Antibody swaps on the helical face of a glutaredoxin

The antibody covers a helical face of a glutaredoxin, a small enzyme of thiol redox chemistry. This face is strongly basic: K16, R19, K71 and K74 stand along it, with E22 as an acidic exception. Between the charges lies a greasy strip made of F20, M23, M67, I70 and L77. The heavy chain sits over the K16, R19 and E22 side, and the light chain over the strip and the two lysines beyond it. Every structure and every change in binding described here is computed by a model; none has been measured at the bench. Residues are numbered sequentially along each chain.

Target, glutaredoxin: MKLELFYKESCPYCQKVLRFMEMNKIDDVELKDIVANPEFRDTLVEVGGKGQVPCLFIDSKPMYESMDIIKFLKERLN

Starting antibody, heavy and light variable domains: VH: QVQLQESGPGLVAPSQSLSITCTVSGFSRTGYDDNWVRQPPGKGLEWLGMIASGGSTAYNSALKSRLSISKDNSKSQVFLKMNSLHTDDTARYYCARSYADFIEYWGQGTTLTVSS VL: DIVLTQSPASLSASVGETVTITCRASGNIEIALAWYQQKQGKSPQLLVYYVDLLLDGVPSRFSGSGSGTQYSLKINSLQPEDFGSYYCQHQYSYPLTFGGGTKLEIK

Modelled complex:
Amino acid sequence: MKLELFYKESCPYCQKVLRFMEMNKIDDVELKDIVANPEFRDTLVEVGGKGQVPCLFIDSKPMYESMDIIKFLKERLN
Amino acid sequence: QVQLQESGPGLVAPSQSLSITCTVSGFSRTGYDDNWVRQPPGKGLEWLGMIASGGSTAYNSALKSRLSISKDNSKSQVFLKMNSLHTDDTARYYCARSYADFIEYWGQGTTLTVSS
Amino acid sequence: DIVLTQSPASLSASVGETVTITCRASGNIEIALAWYQQKQGKSPQLLVYYVDLLLDGVPSRFSGSGSGTQYSLKINSLQPEDFGSYYCQHQYSYPLTFGGGTKLEIK
């Protein structure tokens, strides 16, 4: 399973997901900063369907909404 | 280490206003919220309100008309103001920082007594 | 506003006993539930977040459970340092609210 989190630093909902990952030592998610790397924003729009963050790609399928992302990551713990 | 320290007047007369300052140190991240929580003597915790790192606020519904939360990022300070004090407002007032939606860091609190 | 009702309001127990504290929400709060411990004369401390995740350094004798509107904190094999007050809190929507608290006293 390939996990990629599209995010930006200034987004409070992104920070919620990032902190959750930090608190639970989740290190198997690739971080895709859409501000620092404009090509990631292009991918987010083309594959995800919209430029909204945070967005978790699960095997290239988009999951939006920070609470849904956190629920998904939480179920993978242990 | 993250530290929060409250500073307030200690004693205030009824009908006057409260101002409490919270000074935060040891935290360099974004995406946090600063909360105010109070606890009357021998009673439970009551959330008063918050200010996000970006400046948006939310307040306790019953107290909203009397509360104002603001901040000065250049001084790492958060301010609580409460108007029209009653003796019921006697409590220990905490500032507390949330990171990832849960309040993780608490100050020691400062006691306010509202008495004539 | 979502109201959290804790029970019991107070509880006496002996070292080594197992206790359960409950928190009922007036509306669905999903996973947005935390538990705090407050020892006498101290500030509250986060114990449990997202229902059942323990903060680092919290002993494994603490466990959280629940979903929807019903949540519990269980403390197995009570230790002397576990006595104090416990509060649930939701972060589902503003305003945030705490439960009324449960005071856990030594018998």

1. The first mutant combines heavy D101N, light Y49Q and light D52W. Heavy D101, in CDR-H3, forms a salt bridge with target K16; light D52, in CDR-L2, does the same with K74; light Y49, a framework residue, lies against M23 and hydrogen-bonds to N24. Predicted affinity falls sharply, and the working design stays as it is. The model cannot place this mutant reliably, so there are no new contacts to read. A likely reason is that two acids facing lysines are lost together.

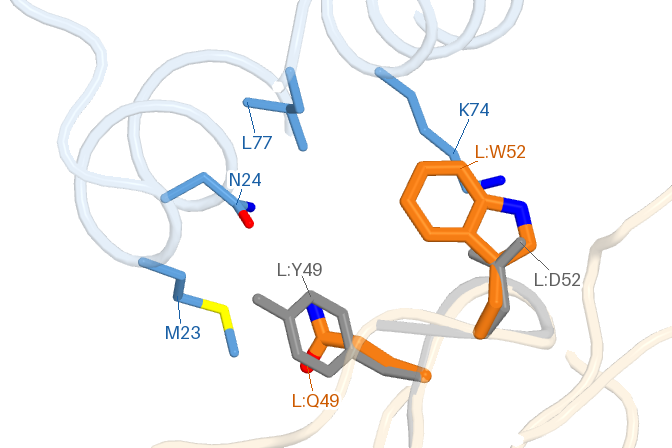
Light D52W and light Y49Q near target M23, N24, K74 and L77, with the old side chains gray, the new ones orange and the target residues blue, the mutant laid onto the earlier pose. Here and below, any dashes link polar atoms that lie close in one sampled model; the discussion ignores those that don't recur across predictions.

2. Next come heavy T30A and heavy D101L. Heavy T30, in CDR-H1, only grazes target E9 and Q15, while D101 holds its salt bridge with K16. The pair is predicted to impair binding, and the working design is kept. The antibody settles in a different pose, where neither new residue keeps a steady contact. Leucine cannot pair with a lysine's charge, which may be part of the cause.

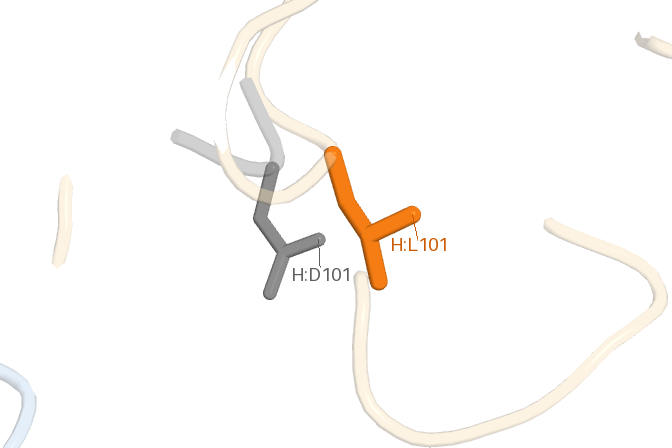
Heavy D101L, with the old antibody laid onto the new pose and no target residue close enough to be drawn.

3. This mutant carries heavy R29S, heavy Y99S and light Y49L. Heavy R29, in CDR-H1, bridges to target E22 although it also sits near the like-charged R19. Heavy Y99, in CDR-H3, rests on R19, and light Y49 contacts M23 and N24. The swaps are predicted to destabilize the complex severely, so none is kept. No dependable pose emerges. Serine has no charge to offer E22, a plausible contributor among three simultaneous changes.

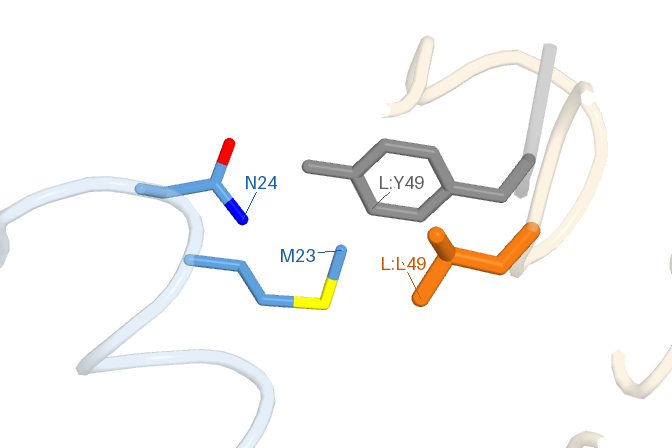
Light Y49L near target M23 and N24.

4. Heavy Y99F is paired with light D52Q. The first removes only a hydroxyl from the ring resting on target R19; the second replaces the acid that bridges to K74. Predicted affinity again drops by a large margin, and the working design does not change. The model gives no trustworthy placement. Glutamine is polar but uncharged, so the loss of the ionic pair with K74 probably matters, though the mutant does not separate the two swaps.

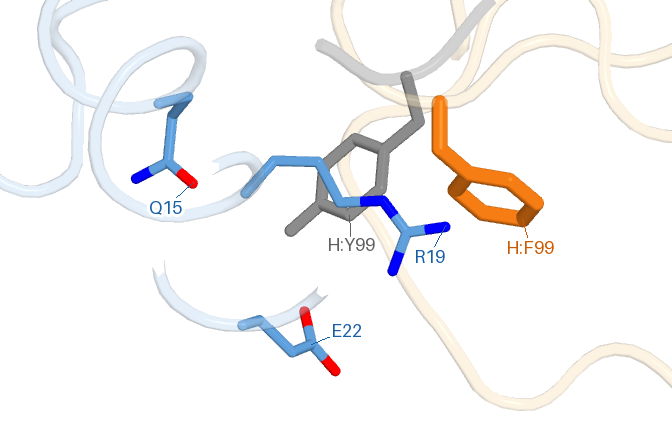
Heavy Y99F near target Q15, R19 and E22.

5. Heavy G31A and heavy D101F are tried together. Heavy G31, in CDR-H1, makes only a faint contact with target Q15; D101 is the partner of K16. The mutant is predicted to bind less well, and it is set aside. The pose shifts, and neither alanine nor phenylalanine finds a lasting contact. Phenylalanine brings bulk but no negative charge for K16, which may help explain the fall.

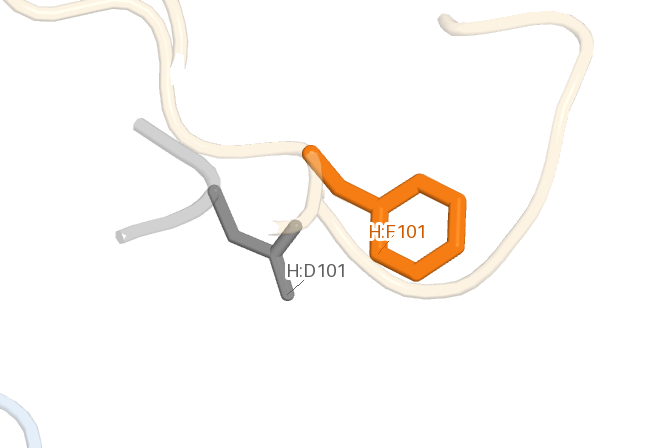
Heavy D101F, with the old antibody laid onto the new pose and no target residue close enough to be drawn.

6. Three swaps follow: heavy G31R, heavy Y99L and light Y49R. The glycine touches target Q15 lightly, heavy Y99 covers R19, and light Y49 contacts M23 and N24. Together they are predicted to impair binding, and the working design stands. Here the new contacts are visible. Heavy R31 bridges to E22 while crowding R19, L99 reaches R19 and M23, and light R49 keeps M23 but not N24. Meanwhile heavy R29 loses its bridge to E22, and heavy E104 loses its own to R19. The new arginine seems to replace an existing charge pair rather than add one.

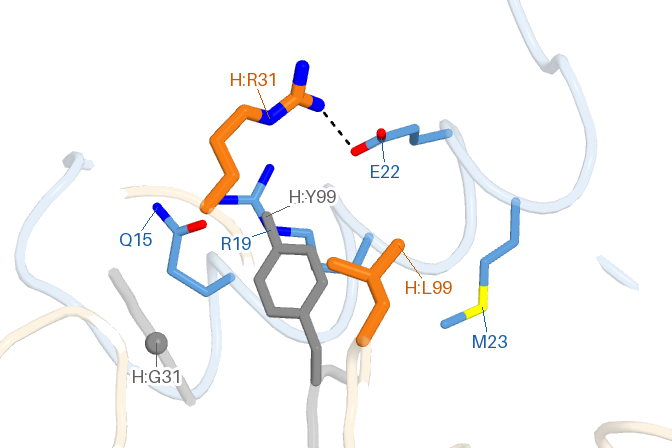
Heavy Y99L and heavy G31R near target Q15, R19, E22 and M23.

7. The next mutant has heavy R29L, heavy T30N and light I31E. Heavy R29 pairs with target E22, T30 skims E9 and Q15, and light I31, in CDR-L1, sits against M67 and K71. The combination is predicted to destabilize the complex by a wide margin, and nothing is carried forward. No reliable pose is available. Leucine cannot replace arginine's charge opposite E22, one probable source of the loss.

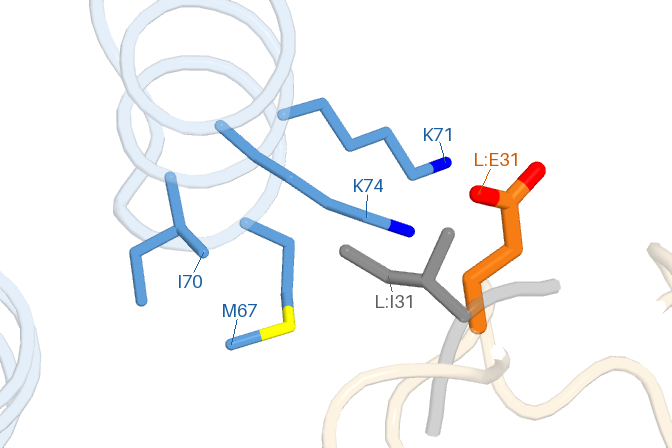
Light I31E near target M67, I70, K71 and K74.

8. Heavy T30Q, heavy A100K and light Y50L are joined. Heavy A100, in CDR-H3, lies on target R19; light Y50, in CDR-L2, spans F20, I70 and K74; T30 has its slight contact with E9 and Q15. Predicted affinity falls heavily, and the working design remains. In a changed pose, heavy K100 still lies on R19, light L50 moves over to K16 and R19, and Q30 has no steady partner. Lysine beside R19 puts two positive charges together, which is probably unfavorable.

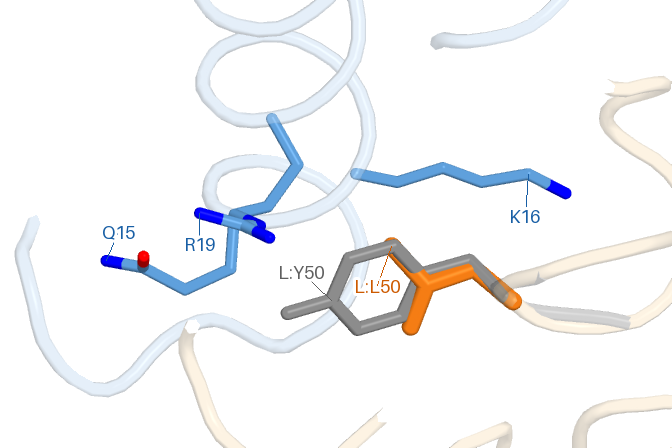
Light Y50L near target Q15, K16 and R19, with the old antibody laid onto the new pose.

9. All three swaps now fall in CDR-H3: heavy Y99D, heavy D101L and heavy Y105R. Y99 covers target R19, D101 bridges to K16, and Y105 just brushes R19. The mutant is predicted to bind far more weakly, and the swaps are dropped. The pose changes: D99 hydrogen-bonds to R19 through its backbone, L101 touches R19 slightly, and R105 holds nothing steadily. Losing the acid opposite K16 is a reasonable suspect.

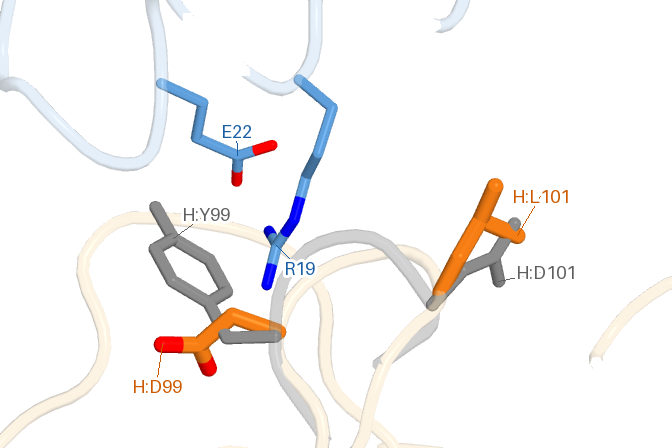
Heavy Y99D and heavy D101L near target R19 and E22, with the old antibody laid onto the new pose.

10. Heavy Y99V, light E30D and light A32I come next. Heavy Y99 lies on target R19; light E30, in CDR-L1, forms a salt bridge with K71; light A32, in the same loop, has no steady contact. This mutant is predicted to improve binding, and it becomes the working design. V99 still covers R19, D30 keeps the bridge to K71, and I32 reaches M67. Heavy R29 also gains a hydrogen bond to the backbone of Q15. The added greasy contact with M67 may help, but the three swaps cannot be ranked against one another.

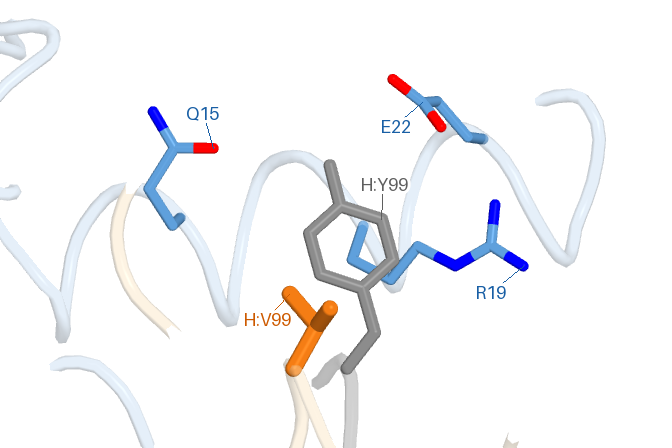
Heavy Y99V near target Q15, R19 and E22.

11. On this new background, the mutant has light D30S, light L53V and light D56G. D30 bridges to target K71; L53, in CDR-L2, covers F20, K74 and L77; D56 lightly touches K25. Predicted affinity falls steeply, and the working design is retained. S30 only grazes M67 and K71, V53 keeps K74 alone, and G56 contacts nothing steadily. Heavy R29 also loses its bond to Q15. Uncharged serine cannot replace the ionic pair with K71, a likely part of the cost.

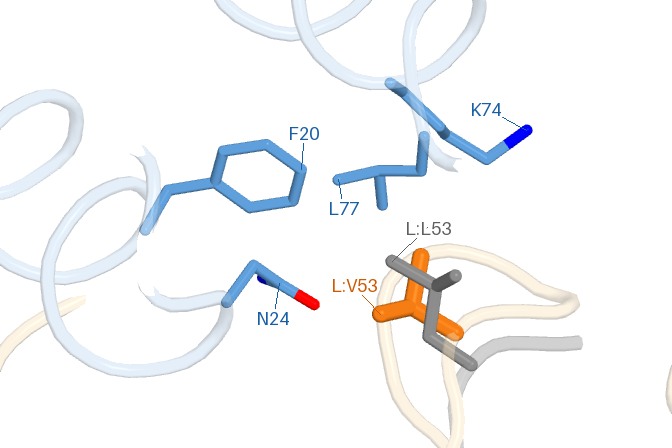
Light L53V near target F20, N24, K74 and L77.

12. Heavy G31Y, heavy A100V and heavy F102A are made together. G31 lightly touches target P12 and Q15, A100 grazes K16 and R19, and F102, in CDR-H3, has no steady contact. The mutant is predicted to stabilize the complex and becomes the working design. Y31 now covers P12, Q15 and K16, and V100 reaches R19, F20 and M23, while A102 remains without a partner. In exchange, heavy R29 loses its hydrogen bonds to Q15, and D101 lies less closely on K16. The larger side chains at 31 and 100 probably bury more surface than they give up.

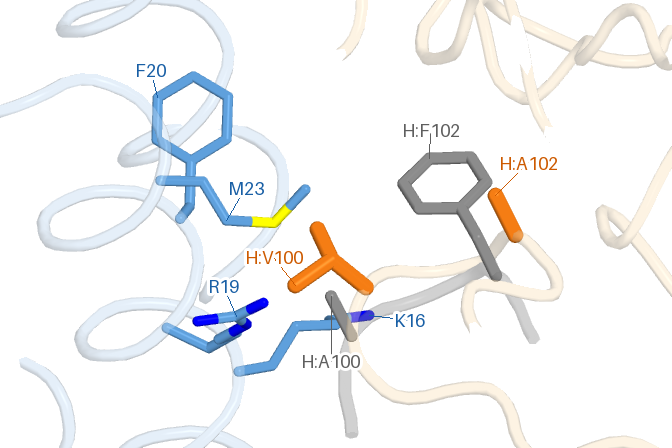
Heavy A100V and heavy F102A near target K16, R19, F20 and M23.

13. Heavy V99R and heavy Y105F are tested. V99 covers target R19, and Y105 touches the same residue faintly. The pair is predicted to impair binding, and the working design stays. R99 still lies on R19 and adds a backbone hydrogen bond to it, but F105 has no steady contact and heavy R29 loses both R19 and its salt bridge with E22. Repulsion between arginines is a plausible cause.

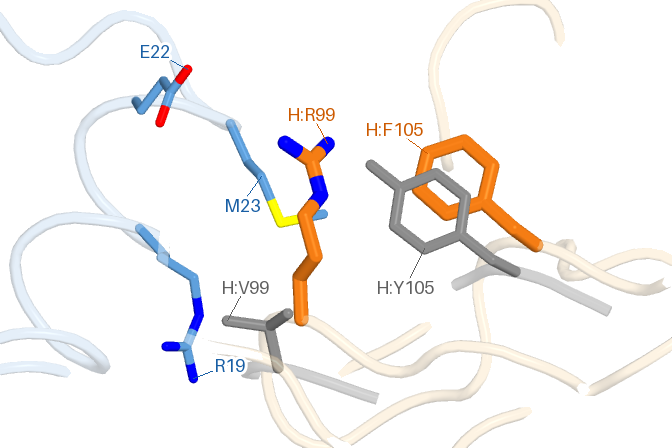
Heavy V99R and heavy Y105F near target R19, E22 and M23.

14. Three large aromatic residues enter the light chain: D30F, L53W and D56W. D30 bridges to target K71, D56 to K25, and L53 covers F20, K74 and L77. The mutant is predicted to destabilize the complex strongly, and it is not adopted. Its pose is too uncertain to interpret. The removal of two acids that face lysines probably weighs against it.

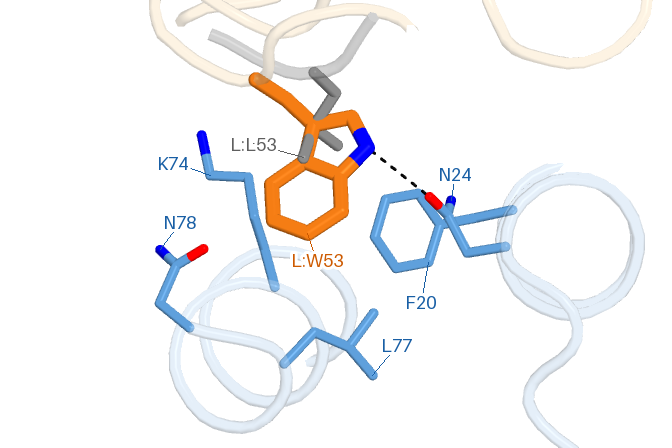
Light L53W near target F20, N24, K74, L77 and N78.

15. Heavy E104I and heavy Y105D alter the end of CDR-H3. E104 bridges to target R19 and lies against M23; Y105 has only its faint touch on R19. Predicted affinity rises, and both swaps enter the working design. Yet I104 merely grazes M23, and D105 has no steady contact. The interface has lost a salt bridge, so the contacts do not explain the gain.

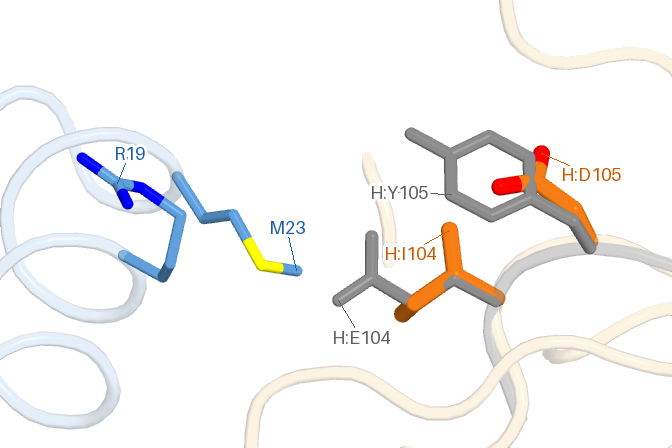
Heavy E104I and heavy Y105D near target R19 and M23.

16. The last mutant unites heavy Y31E, light Y50F and light D52R. Y31 covers target P12 and Q15, light Y50 spans F20, M67, I70 and K74, and D52 bridges to K74. Binding is predicted to be much weaker, and the working design is unchanged. No dependable pose results. Arginine in place of D52 would set a positive charge against K74, a likely source of trouble.

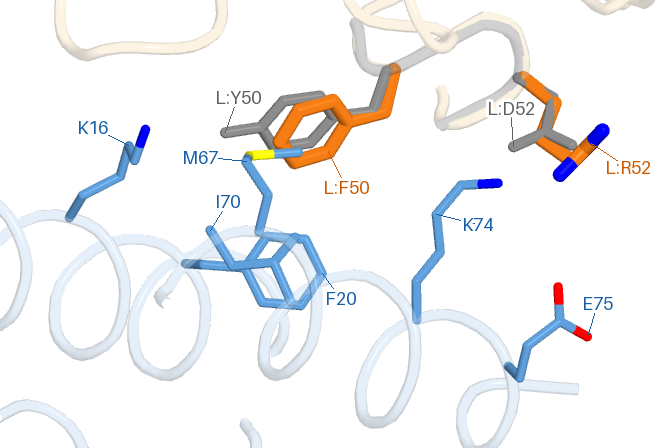
Light Y50F and light D52R near target K16, F20, M67, I70, K74 and E75, with the mutant laid onto the earlier pose.

The best design is therefore the mutant from paragraph 15. It differs from the start by heavy G31Y, Y99V, A100V, F102A, E104I and Y105D, and by light E30D and A32I. Its predicted affinity is far higher than the starting antibody's, and its interface is modelled with confidence.

Final antibody, heavy and light variable domains: VH: QVQLQESGPGLVAPSQSLSITCTVSGFSRTYYDDNWVRQPPGKGLEWLGMIASGGSTAYNSALKSRLSISKDNSKSQVFLKMNSLHTDDTARYYCARSVVDAIIDWGQGTTLTVSS VL: DIVLTQSPASLSASVGETVTITCRASGNIDIILAWYQQKQGKSPQLLVYYVDLLLDGVPSRFSGSGSGTQYSLKINSLQPEDFGSYYCQHQYSYPLTFGGGTKLEIK

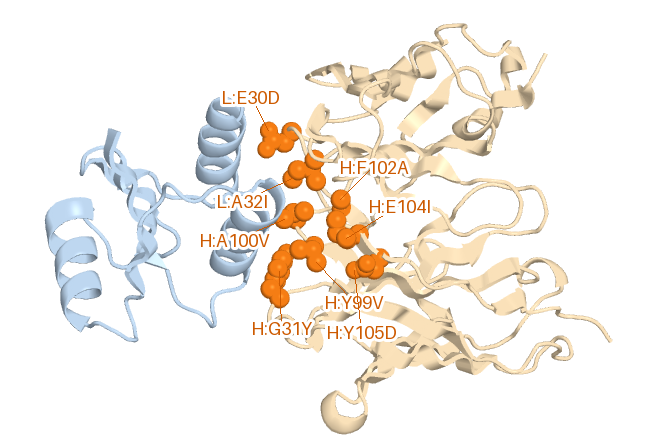
The whole final complex, with the target pale blue, the antibody pale orange and the side chains that differ from the start shown as orange spheres.

What the predictions favor on this surface is acids opposite its lysines: heavy D101 for K16, light D30 for K71 and light D52 for K74. Every replacement tried at heavy 101 and light 52 falls, and at light 30 only the exchange of one acid for another appears in a gain. Heavy R29 suits E22, and both uncharged replacements there fall. Around the greasy strip, the predictions favor keeping light I31, Y49, Y50 and L53, and they accept isoleucine at light 32 beside M67. On the heavy chain, tyrosine at 31 and valines at 99 and 100 appear in the gains. The pattern to avoid is extra positive charge near R19, since every mutant that adds lysine or arginine at heavy 31, 99, 100 or 105 is predicted to bind less well. An acid at heavy 104 appears dispensable, for reasons the contacts do not show. Because every mutant joins at least two swaps, these are leanings for each position, not isolated effects.